The target was a bacterial RNA-binding S4 domain-containing protein: MESTRVDRWLWAVRLTKTRSDAAAACKGGHVRVNDRPAKAATSVSPGDEVRARVGDKTKVVEVVRVIQKRVGAADAATCFIDRTPAPPPEAAIPVARRDRGAGRPTKRERRVLDKFRTGQL

The starting binder was an antibody Fv, with its heavy and light chains each numbered sequentially: VH: QVQLVQSGAEVKKPGSSVKVSCKASGYTFTDYSIHWVRQAPGQGLEWMGEIDLKADMIDYNQRFKGRVTITADESTSTAYMELSSLRSEDTAVYYCARGDNYERVVFDIWGQGTLVTVSS VL: DIVMTQTPLSLSVTPGQPASISCRSSQSLTLFSGPSFVHWYLQKPGQSPQLLIYEASKRFSGVPDRFSGSGSGTDFTLKISRVEAEDVGVYYCMQNLYNPETFGQGTKLEIK

Predicted starting complex, target first:
């Protein structure tokens, strides 16, 4: 079964900018593999769930391909399934701002409603 | 001139260790990775591991199960590979090679190789 | 581990004639956007390996244009349009997309 280190994989699929960022996230307790705290050298394999906080963003992903070389964003996206929960509803529903932001794209409201409709809010 | 120069040949007994050096010159050592590849007599090439100082990572081929230790000394631009618990099947030429993960050009420069002979 | 299978394992060629070496991988080495993580090396007698082709088809600097690479997915080919005496040695394909990095068995090229 193919596997690689979680710090290498996070970097390879562009979930961190550098491998050092991934290692630091592991040391800080911000990376979990299958709901267990992960060290930088913790192995990941296809089907594993990886939860990582880098900066102010948290990603929850299911591993699809365990590549070891950093690839472009489109290729990286094929290597995992993004299962990150939607943000809290209060931050995601700008009803009052729509009235004041006439002409603003309804895309923002559509994304919030789509997440709400799918149960991600 | 970009080159990798390795330490000389070694004769070792089973159960001992060997440490091979690889000195880089002509380029910024920390901008590239160093890989280790071995070749047993009459056989093909086998990747052993990598040290990438830019990415602050060291990675190994699992088949060596902790017998390989790869290190580097930035002040001397030298990478090292140590293989422990030597067996006769570890007799091989050991190469270092330069890699660049971001540009995907791999092993563009190789050391001259170091013969390690393991015999009783 | 990704198995890289080369054919033929040995090749005897009259100078000036073409040569073709196949490399097949146990998994696809081509990503969604199209890069292939397959590289070709030549090891001349008594020498270290040297890079010929990277990313399946890109010729490394200083490599003669009689060498070309092609392929995608699991099937890759190295071609020499006109073999010369200095082309003698063992040719290896290698993949570095997956850990461990793995080489083919090698193809020995000899002159008839």
């Amino acid at each position: 079964m193919e596997s690689t280190r979680v710090d290498r994989w996070l970097w390879a699929v562009r979930l961190t900018k550098t491998r050092s960022d991934a290692a630091a996230a592991c040391k800080g307790g911000h990376v979990r593999v299958n709901d267990r705290p992960a060290k930088a050298a913790t192995s990941v394999s296809p089907g594993d769930e990886v939860r990582a906080r880098v900066g102010d963003k948290t990603k929850v992903v299911e591993v699809v391909r365990v590549i070891q070389k950093r690839v472009g964003a489109a290729d990286a996206a094929t290597c995992f399934i993004d299962r990150t929960p939607a943000p809290p509803p209060e931050a995601a529903i700008p009803v009052a701002r729509r009235d004041r932001g006439a002409g603003r794209p309804t895309k923002r409201e559509r994304r919030v409603l789509d997440k709400f409709r799918t149960g991600q809010l | 001139q970009v080159q990798l120069v390795q330490s000389g040949a070694e004769v070792k007994k089973p159960g001992s260790s060997v440490k091979v050096s690889c000195k880089a010159s002509g380029y910024t050592f920390t901008d590239y990775s160093i890989h280790w590849v071995r070749q047993a007599p009459g056989q093909g090439l086998e990747w052993m591991g990598e040290i990438d100082l830019k990415a602050d990572m060291i990675d190994y081929n699992q088949r060596f199960k902790g017998r390989v230790t790869i290190t580097a000394d930035e002040s001397t631009s030298t990478a090292y590979m140590e293989l422990s618990s030597l067996r006769s099947e570890d007799t091989a030429v050991y190469y270092c090679a330069r890699g660049d993960n971001y540009e995907r050009v791999v092993f563009d420069i190789w050391g001259q190789g170091t013969l390690v002979t393991v015999s009783s | 581990d990704i198995v890289m299978t080369q054919t033929p394992l040995s090749l005897s060629v009259t100078p000036g004639q073409p040569a073709s070496i196949s490399c097949r991988s146990s998994q696809s080495l081509t990503l969604f956007s199209g890069p292939s993580f397959v590289h070709w090396y030549l090891q001349k007698p008594g020498q270290s390996p040297q890079l010929l082709i990277y990313e399946a088809s890109k010729r490394f600097s200083g490599v003669p244009d009689r060498f070309s690479g092609s392929g995608s997915g699991t099937d890759f080919t190295l071609k020499i349009s006109r073999v010369e005496a200095e082309d003698v040695g063992v040719y290896y394909c290698m993949q570095n997309l997956y850990n461990p990095e793995t080489f083919g068995q090698g193809t020995k090229l000899e002159i008839k």

All structures and outcomes described here came from computation, and none was measured in an experiment.

## Heavy V105Q

Heavy V105, in CDR-H3, had no steady contact with the target. Replacing it with glutamine was predicted to favor binding, and this mutant became the parent sequence. The new side chain lay against target K69, probably because glutamine reaches farther than valine. Nearby, heavy Y102 gained contact with target R19 and heavy E103 with target W11, although target K69 lost a hydrogen bond and a salt bridge to the binder.

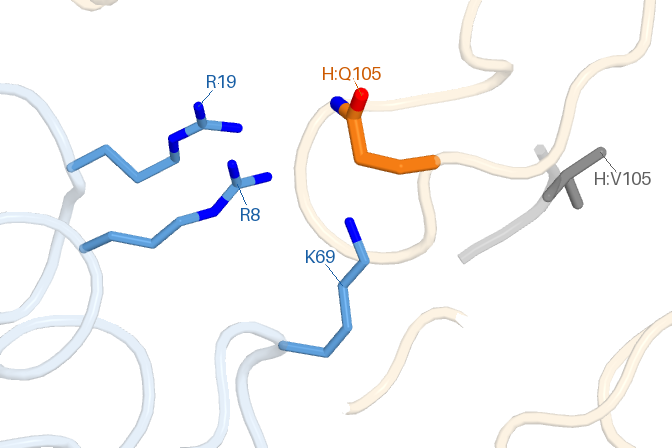
Heavy V105Q is shown near target R8, R19 and K69, with the old binder laid onto the new pose, the old side chain gray, the new one orange and target residues blue. The close-ups each come from a single predicted structure, whose polar contacts are dashed; some don't hold up in repeat predictions, and the text doesn't count them.

## Light G34R

Light G34, in CDR-L1, made a backbone hydrogen bond to target D75. Relative to the parent sequence, G34R weakened the modelled association. Arginine might have been expected to pair with that aspartate, but it found no lasting partner and the backbone bond disappeared. The loop may have needed glycine's small size or flexibility to present its backbone.

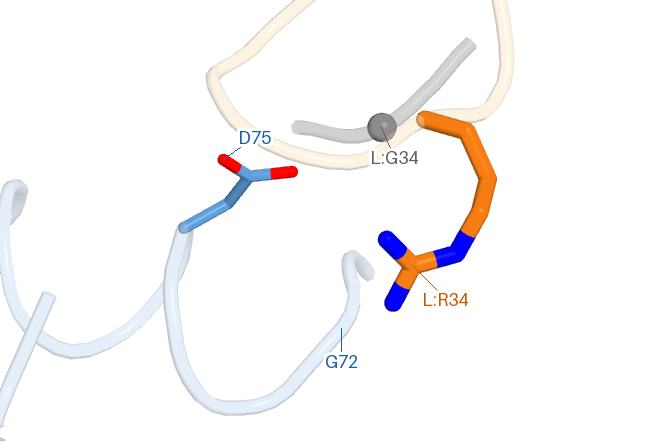
Light G34R is shown with target G72 and D75.

## Light F32I

Light F32, in CDR-L1, rested against target A74 and D75 and bonded to the latter through its backbone. F32I seemed to leave predicted affinity intact, and the parent sequence was retained. Isoleucine gave up the packing but kept the hydrogen bond, suggesting that the backbone mattered more here than the aromatic ring.

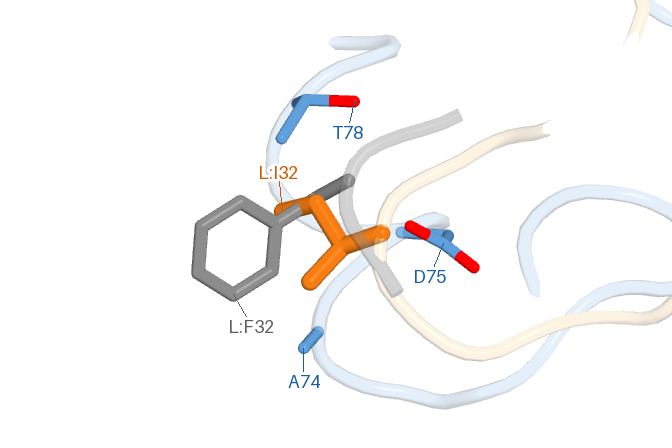
Light F32I is shown with target A74, D75 and T78.

## Light N96Y

Light N96, in CDR-L3, made a backbone hydrogen bond to target Q68 and leaned on target K69. In the model, N96Y rendered the binder far less sticky toward the target. The mutant could not be placed reliably, so its contacts were unknown. A rigid, bulky ring may simply not have fitted where the loop approached the target so closely.

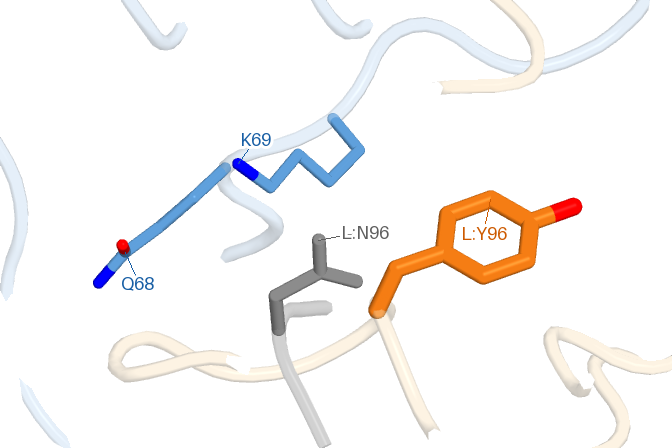
Light N96Y is shown with target Q68 and K69.

## Heavy E103D

Heavy E103, in CDR-H3, lay against target W11. The calculation for E103D suggested essentially unchanged binding, and the replacement was not kept. The shorter acid touched target R70 instead, while elsewhere salt bridges formed and some packing was lost. These exchanges may have roughly cancelled.

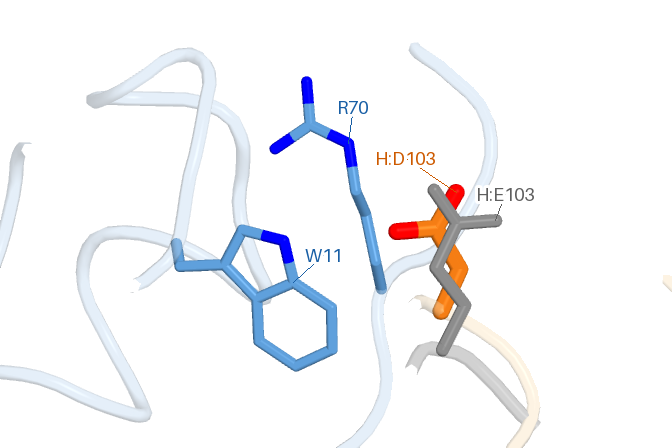
Heavy E103D is shown with target W11 and R70.

## Light N96Q

Light N96, with its backbone bond to target Q68 and its contact with target K69, was next replaced by glutamine. Modelled in complex, the mutant was seemingly no different as a binder, and the parent sequence stood. Glutamine preserved both interactions. The position apparently had room for a slightly longer, flexible amide, which supported the idea that tyrosine's bulk or shape had been the trouble.

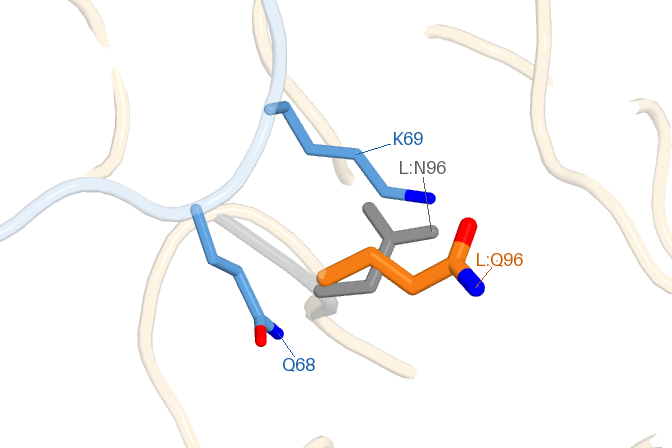
Light N96Q is shown with target Q68 and K69.

## Light L31Y

Light L31, in CDR-L1, sat against target V71 and D75. L31Y was predicted to disfavor binding. Tyrosine touched target I67, K69 and V71 and hydrogen-bonded to the backbone of target Q68, but the binder shifted, and heavy E50 and M57 lost their hold on target R8. Accommodating the larger ring probably cost more across the interface than it gained locally.

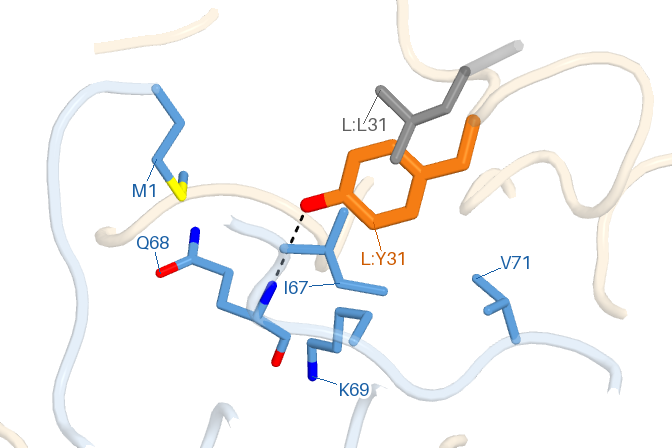
Light L31Y is shown near target I67, Q68, K69 and V71, with the old binder laid onto the new pose.

## Heavy R104D

Heavy R104, in CDR-H3, only grazed target K69. Compared with the parent sequence, R104D weakened the computed association. An acid near a lysine looked attractive on paper, yet aspartate also just brushed it and formed no salt bridge there. Heavy Y102 lost its packing against target R19, as did heavy E103 against target W11, so the charge reversal may have unsettled the loop.

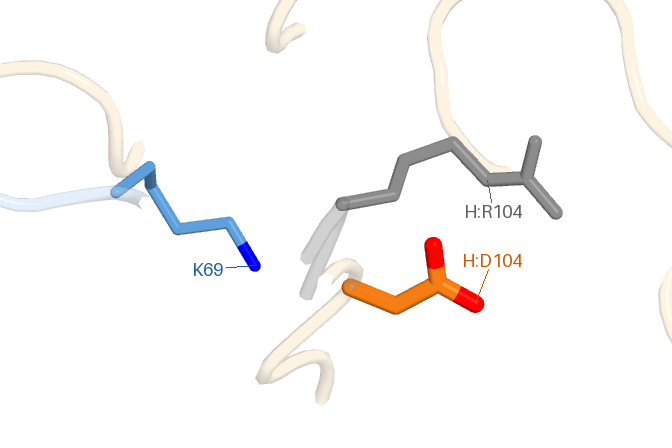
Heavy R104D is shown with target K69.

## Heavy G99A

Heavy G99, at the start of CDR-H3, made no consistent contact with the target. G99A appeared to enhance predicted affinity greatly, and it joined heavy V105Q in the parent sequence. Alanine did not engage the target either, so direct contact could not explain the result. Elsewhere, heavy S33 gained a hydrogen bond to target R19 and heavy D56 a salt bridge to target K27, while some CDR-H3 packing was lost. Alanine restricts the backbone more than glycine does and may have settled the loop into a more suitable shape.

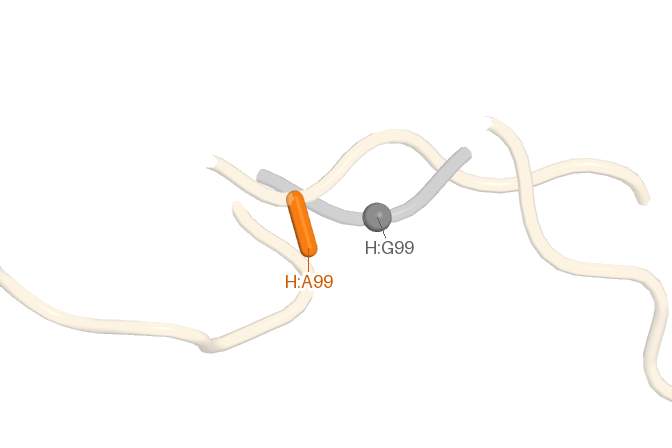
Heavy G99A is shown with no target residue close enough to be drawn.

## Light Y98A

Light Y98, in CDR-L3, spread across target E2, R65, V66 and I67. Y98A made the modelled binder much less sticky. Alanine held none of these contacts, and heavy-chain hydrogen bonds to target R5 and R19 also went. A methyl group could not cover the same surface as a ring, and losing that support probably disturbed the wider interface.

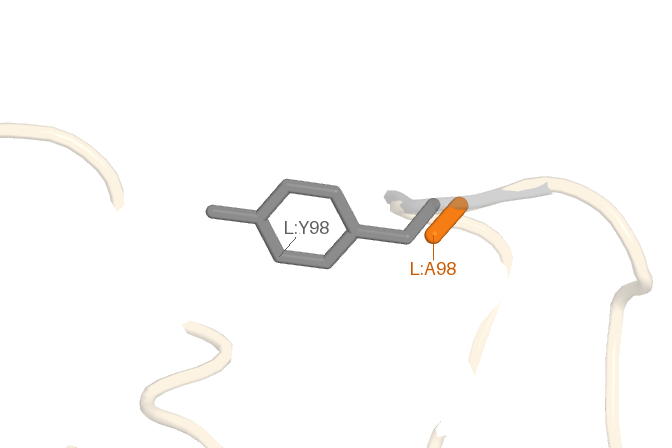
Light Y98A is shown with the old binder laid onto the new pose and no target residue near enough to be drawn.

## Light P35V

Light P35, in CDR-L1, made only glancing contact with target D75. The prediction for P35V suggested better binding, and the replacement was carried forward. Valine remained just as marginal a partner for that aspartate, so the contacts offered no explanation. Removing proline's backbone constraint may have helped the neighboring loop residues sit more comfortably on the target.

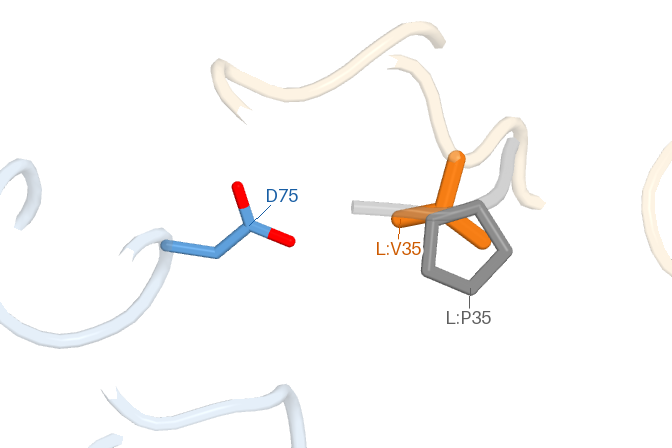
Light P35V is shown with target D75.

## Heavy Y102S

Heavy Y102, in CDR-H3, nestled against target W11, T18 and R70 and hydrogen-bonded to the backbone of target R19. The Y102S mutant, modelled with the target, was seemingly a weaker binder. Serine made no stable contact, and neighboring heavy N101 also parted from target W11. Keeping a hydroxyl was apparently not enough without the ring to provide reach and surface.

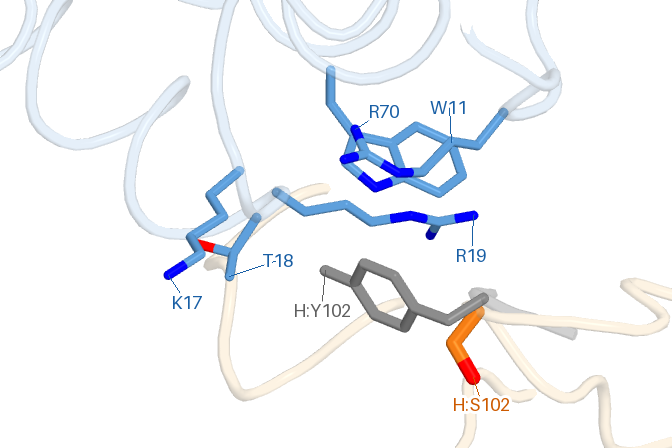
Heavy Y102S is shown with target W11, K17, T18, R19 and R70.

## Light N99Q

Light N99, in CDR-L3, both touched and hydrogen-bonded to target Q68. N99Q had a neutral influence on predicted binding and was not adopted. Glutamine kept both interactions, presumably because it offered the same amide group on a slightly longer arm.

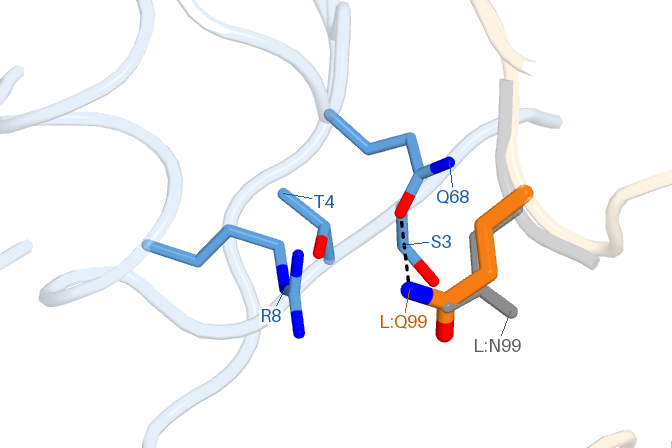
Light N99Q is shown with target S3, T4, R8 and Q68.

## Light S33N

Light S33, in CDR-L1, hydrogen-bonded to target D75 through both its backbone and its side chain. Relative to the parent sequence, S33N sharply weakened the predicted association. Asparagine kept the backbone bond, but its side chain merely rested on the aspartate, and heavy N101 and Y102 lost contact with target W11. A serine hydroxyl lies close enough to its own backbone for both to grip one carboxylate, a geometry that the longer amide probably could not reproduce.

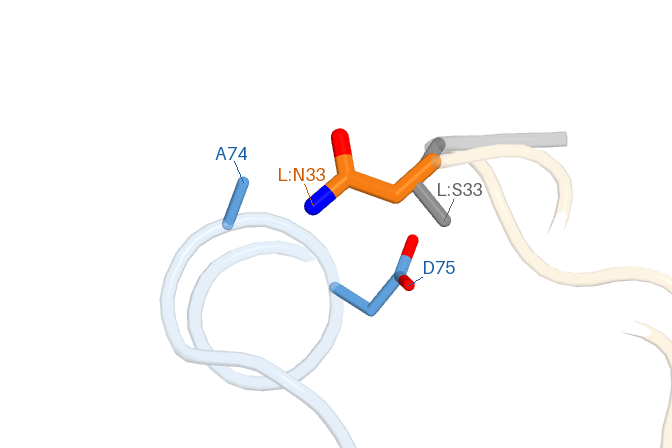
Light S33N is shown with target A74 and D75.

## Light N99G

Light N99G removed the side chain that bonded to target Q68. This seemed to leave computed affinity intact, and the parent sequence stayed as it was. The contact with target Q68 vanished, while the glycine backbone bonded to the backbone of target M1. Either that bond compensated or the original amide had contributed little.

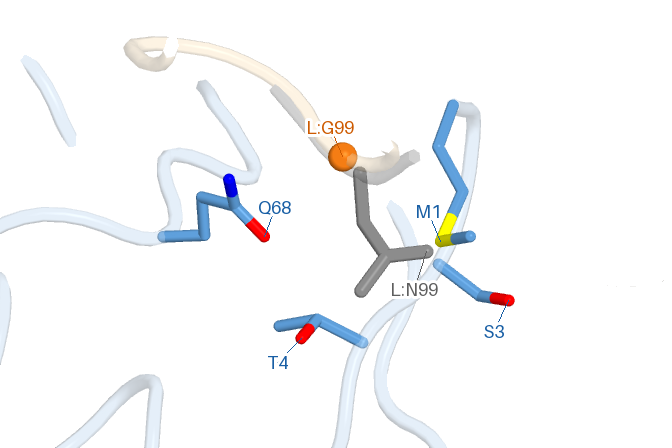
Light N99G is shown with target M1, S3, T4 and Q68.

## Light N99S

Light N99S put a short hydroxyl in place of the same amide beside target Q68. It left the binder no more or less sticky in the model and was not retained. Serine only skimmed target S3, T4 and Q68. With glutamine, glycine and serine all tolerated, the simplest reading was that this side-chain hydrogen bond was dispensable, unlike the one made by light S33.

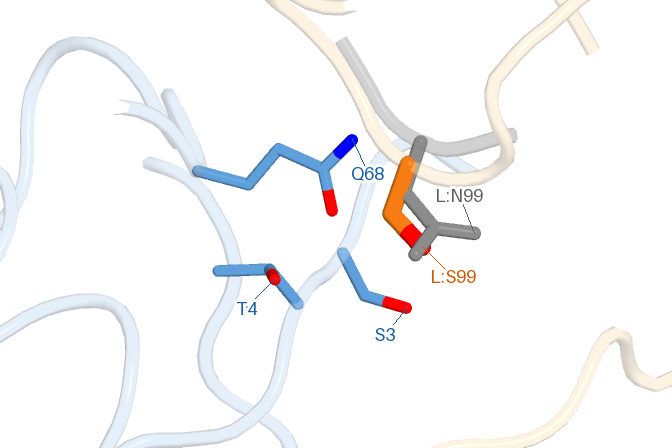
Light N99S is shown with target S3, T4 and Q68.

## Heavy A55T

Heavy A55, in CDR-H2, sat against target R19. The calculation for A55T pointed to poorer binding. Threonine kept that contact and added another with target S20, so the contacts alone did not explain the decline. Its branched, polar side chain may have been awkward to fit in a space that suited a methyl group.

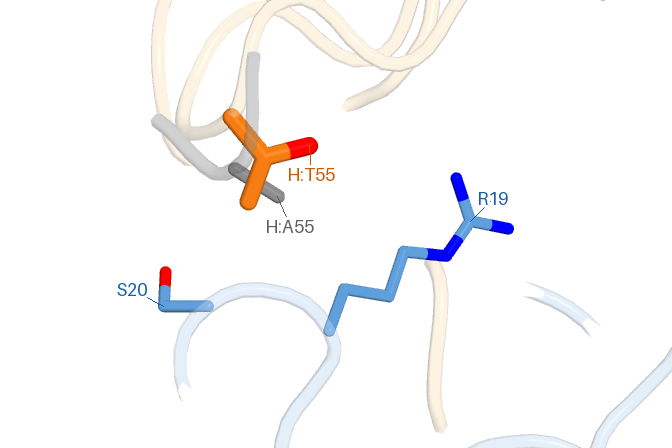
Heavy A55T is shown with target R19 and S20.

## The best design and the target's preferences

The best design of the series combined heavy V105Q, heavy G99A and light P35V, and was predicted to bind far better than the starting binder.

Its sequence was: VH: QVQLVQSGAEVKKPGSSVKVSCKASGYTFTDYSIHWVRQAPGQGLEWMGEIDLKADMIDYNQRFKGRVTITADESTSTAYMELSSLRSEDTAVYYCARADNYERQVFDIWGQGTLVTVSS VL: DIVMTQTPLSLSVTPGQPASISCRSSQSLTLFSGVSFVHWYLQKPGQSPQLLIYEASKRFSGVPDRFSGSGSGTDFTLKISRVEAEDVGVYYCMQNLYNPETFGQGTKLEIK

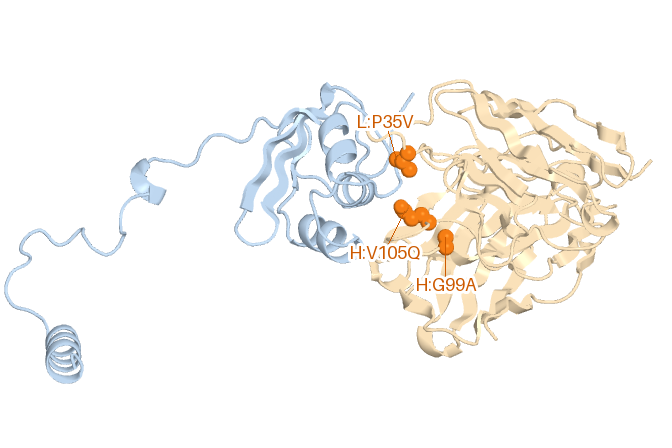
The whole final complex is shown with the target pale blue, the binder pale orange and the side chains that differ from the start as orange spheres.

On the light chain, the predictions favored a broad aromatic side chain at Y98 to cover target R65 to I67, and serine at position 33 to grip target D75. They also preferred leucine at light 31, glycine at light 34, valine over proline at light 35, and an amide at light 96 beside target Q68 and K69. Light 32 accepted isoleucine, and light 99 tolerated every replacement tried.

On the heavy chain, they favored tyrosine at 102 against target W11, glutamine at 105 reaching target K69 and R70, alanine at both 55 and 99, and arginine over aspartate at 104. Either acid served at heavy 103. Heavy E50, D52 and D59 supplied negative charge to the patch formed by target R8 and R19, although no mutant tested them.

The predictions argued against trimming either anchoring tyrosine, lengthening light S33, or putting bulky side chains at light 31, 34 and 96. Extra contacts and apparently complementary charges were no guarantee of better predicted binding, whereas small replacements that probably adjusted loop shape helped with little or no direct contact.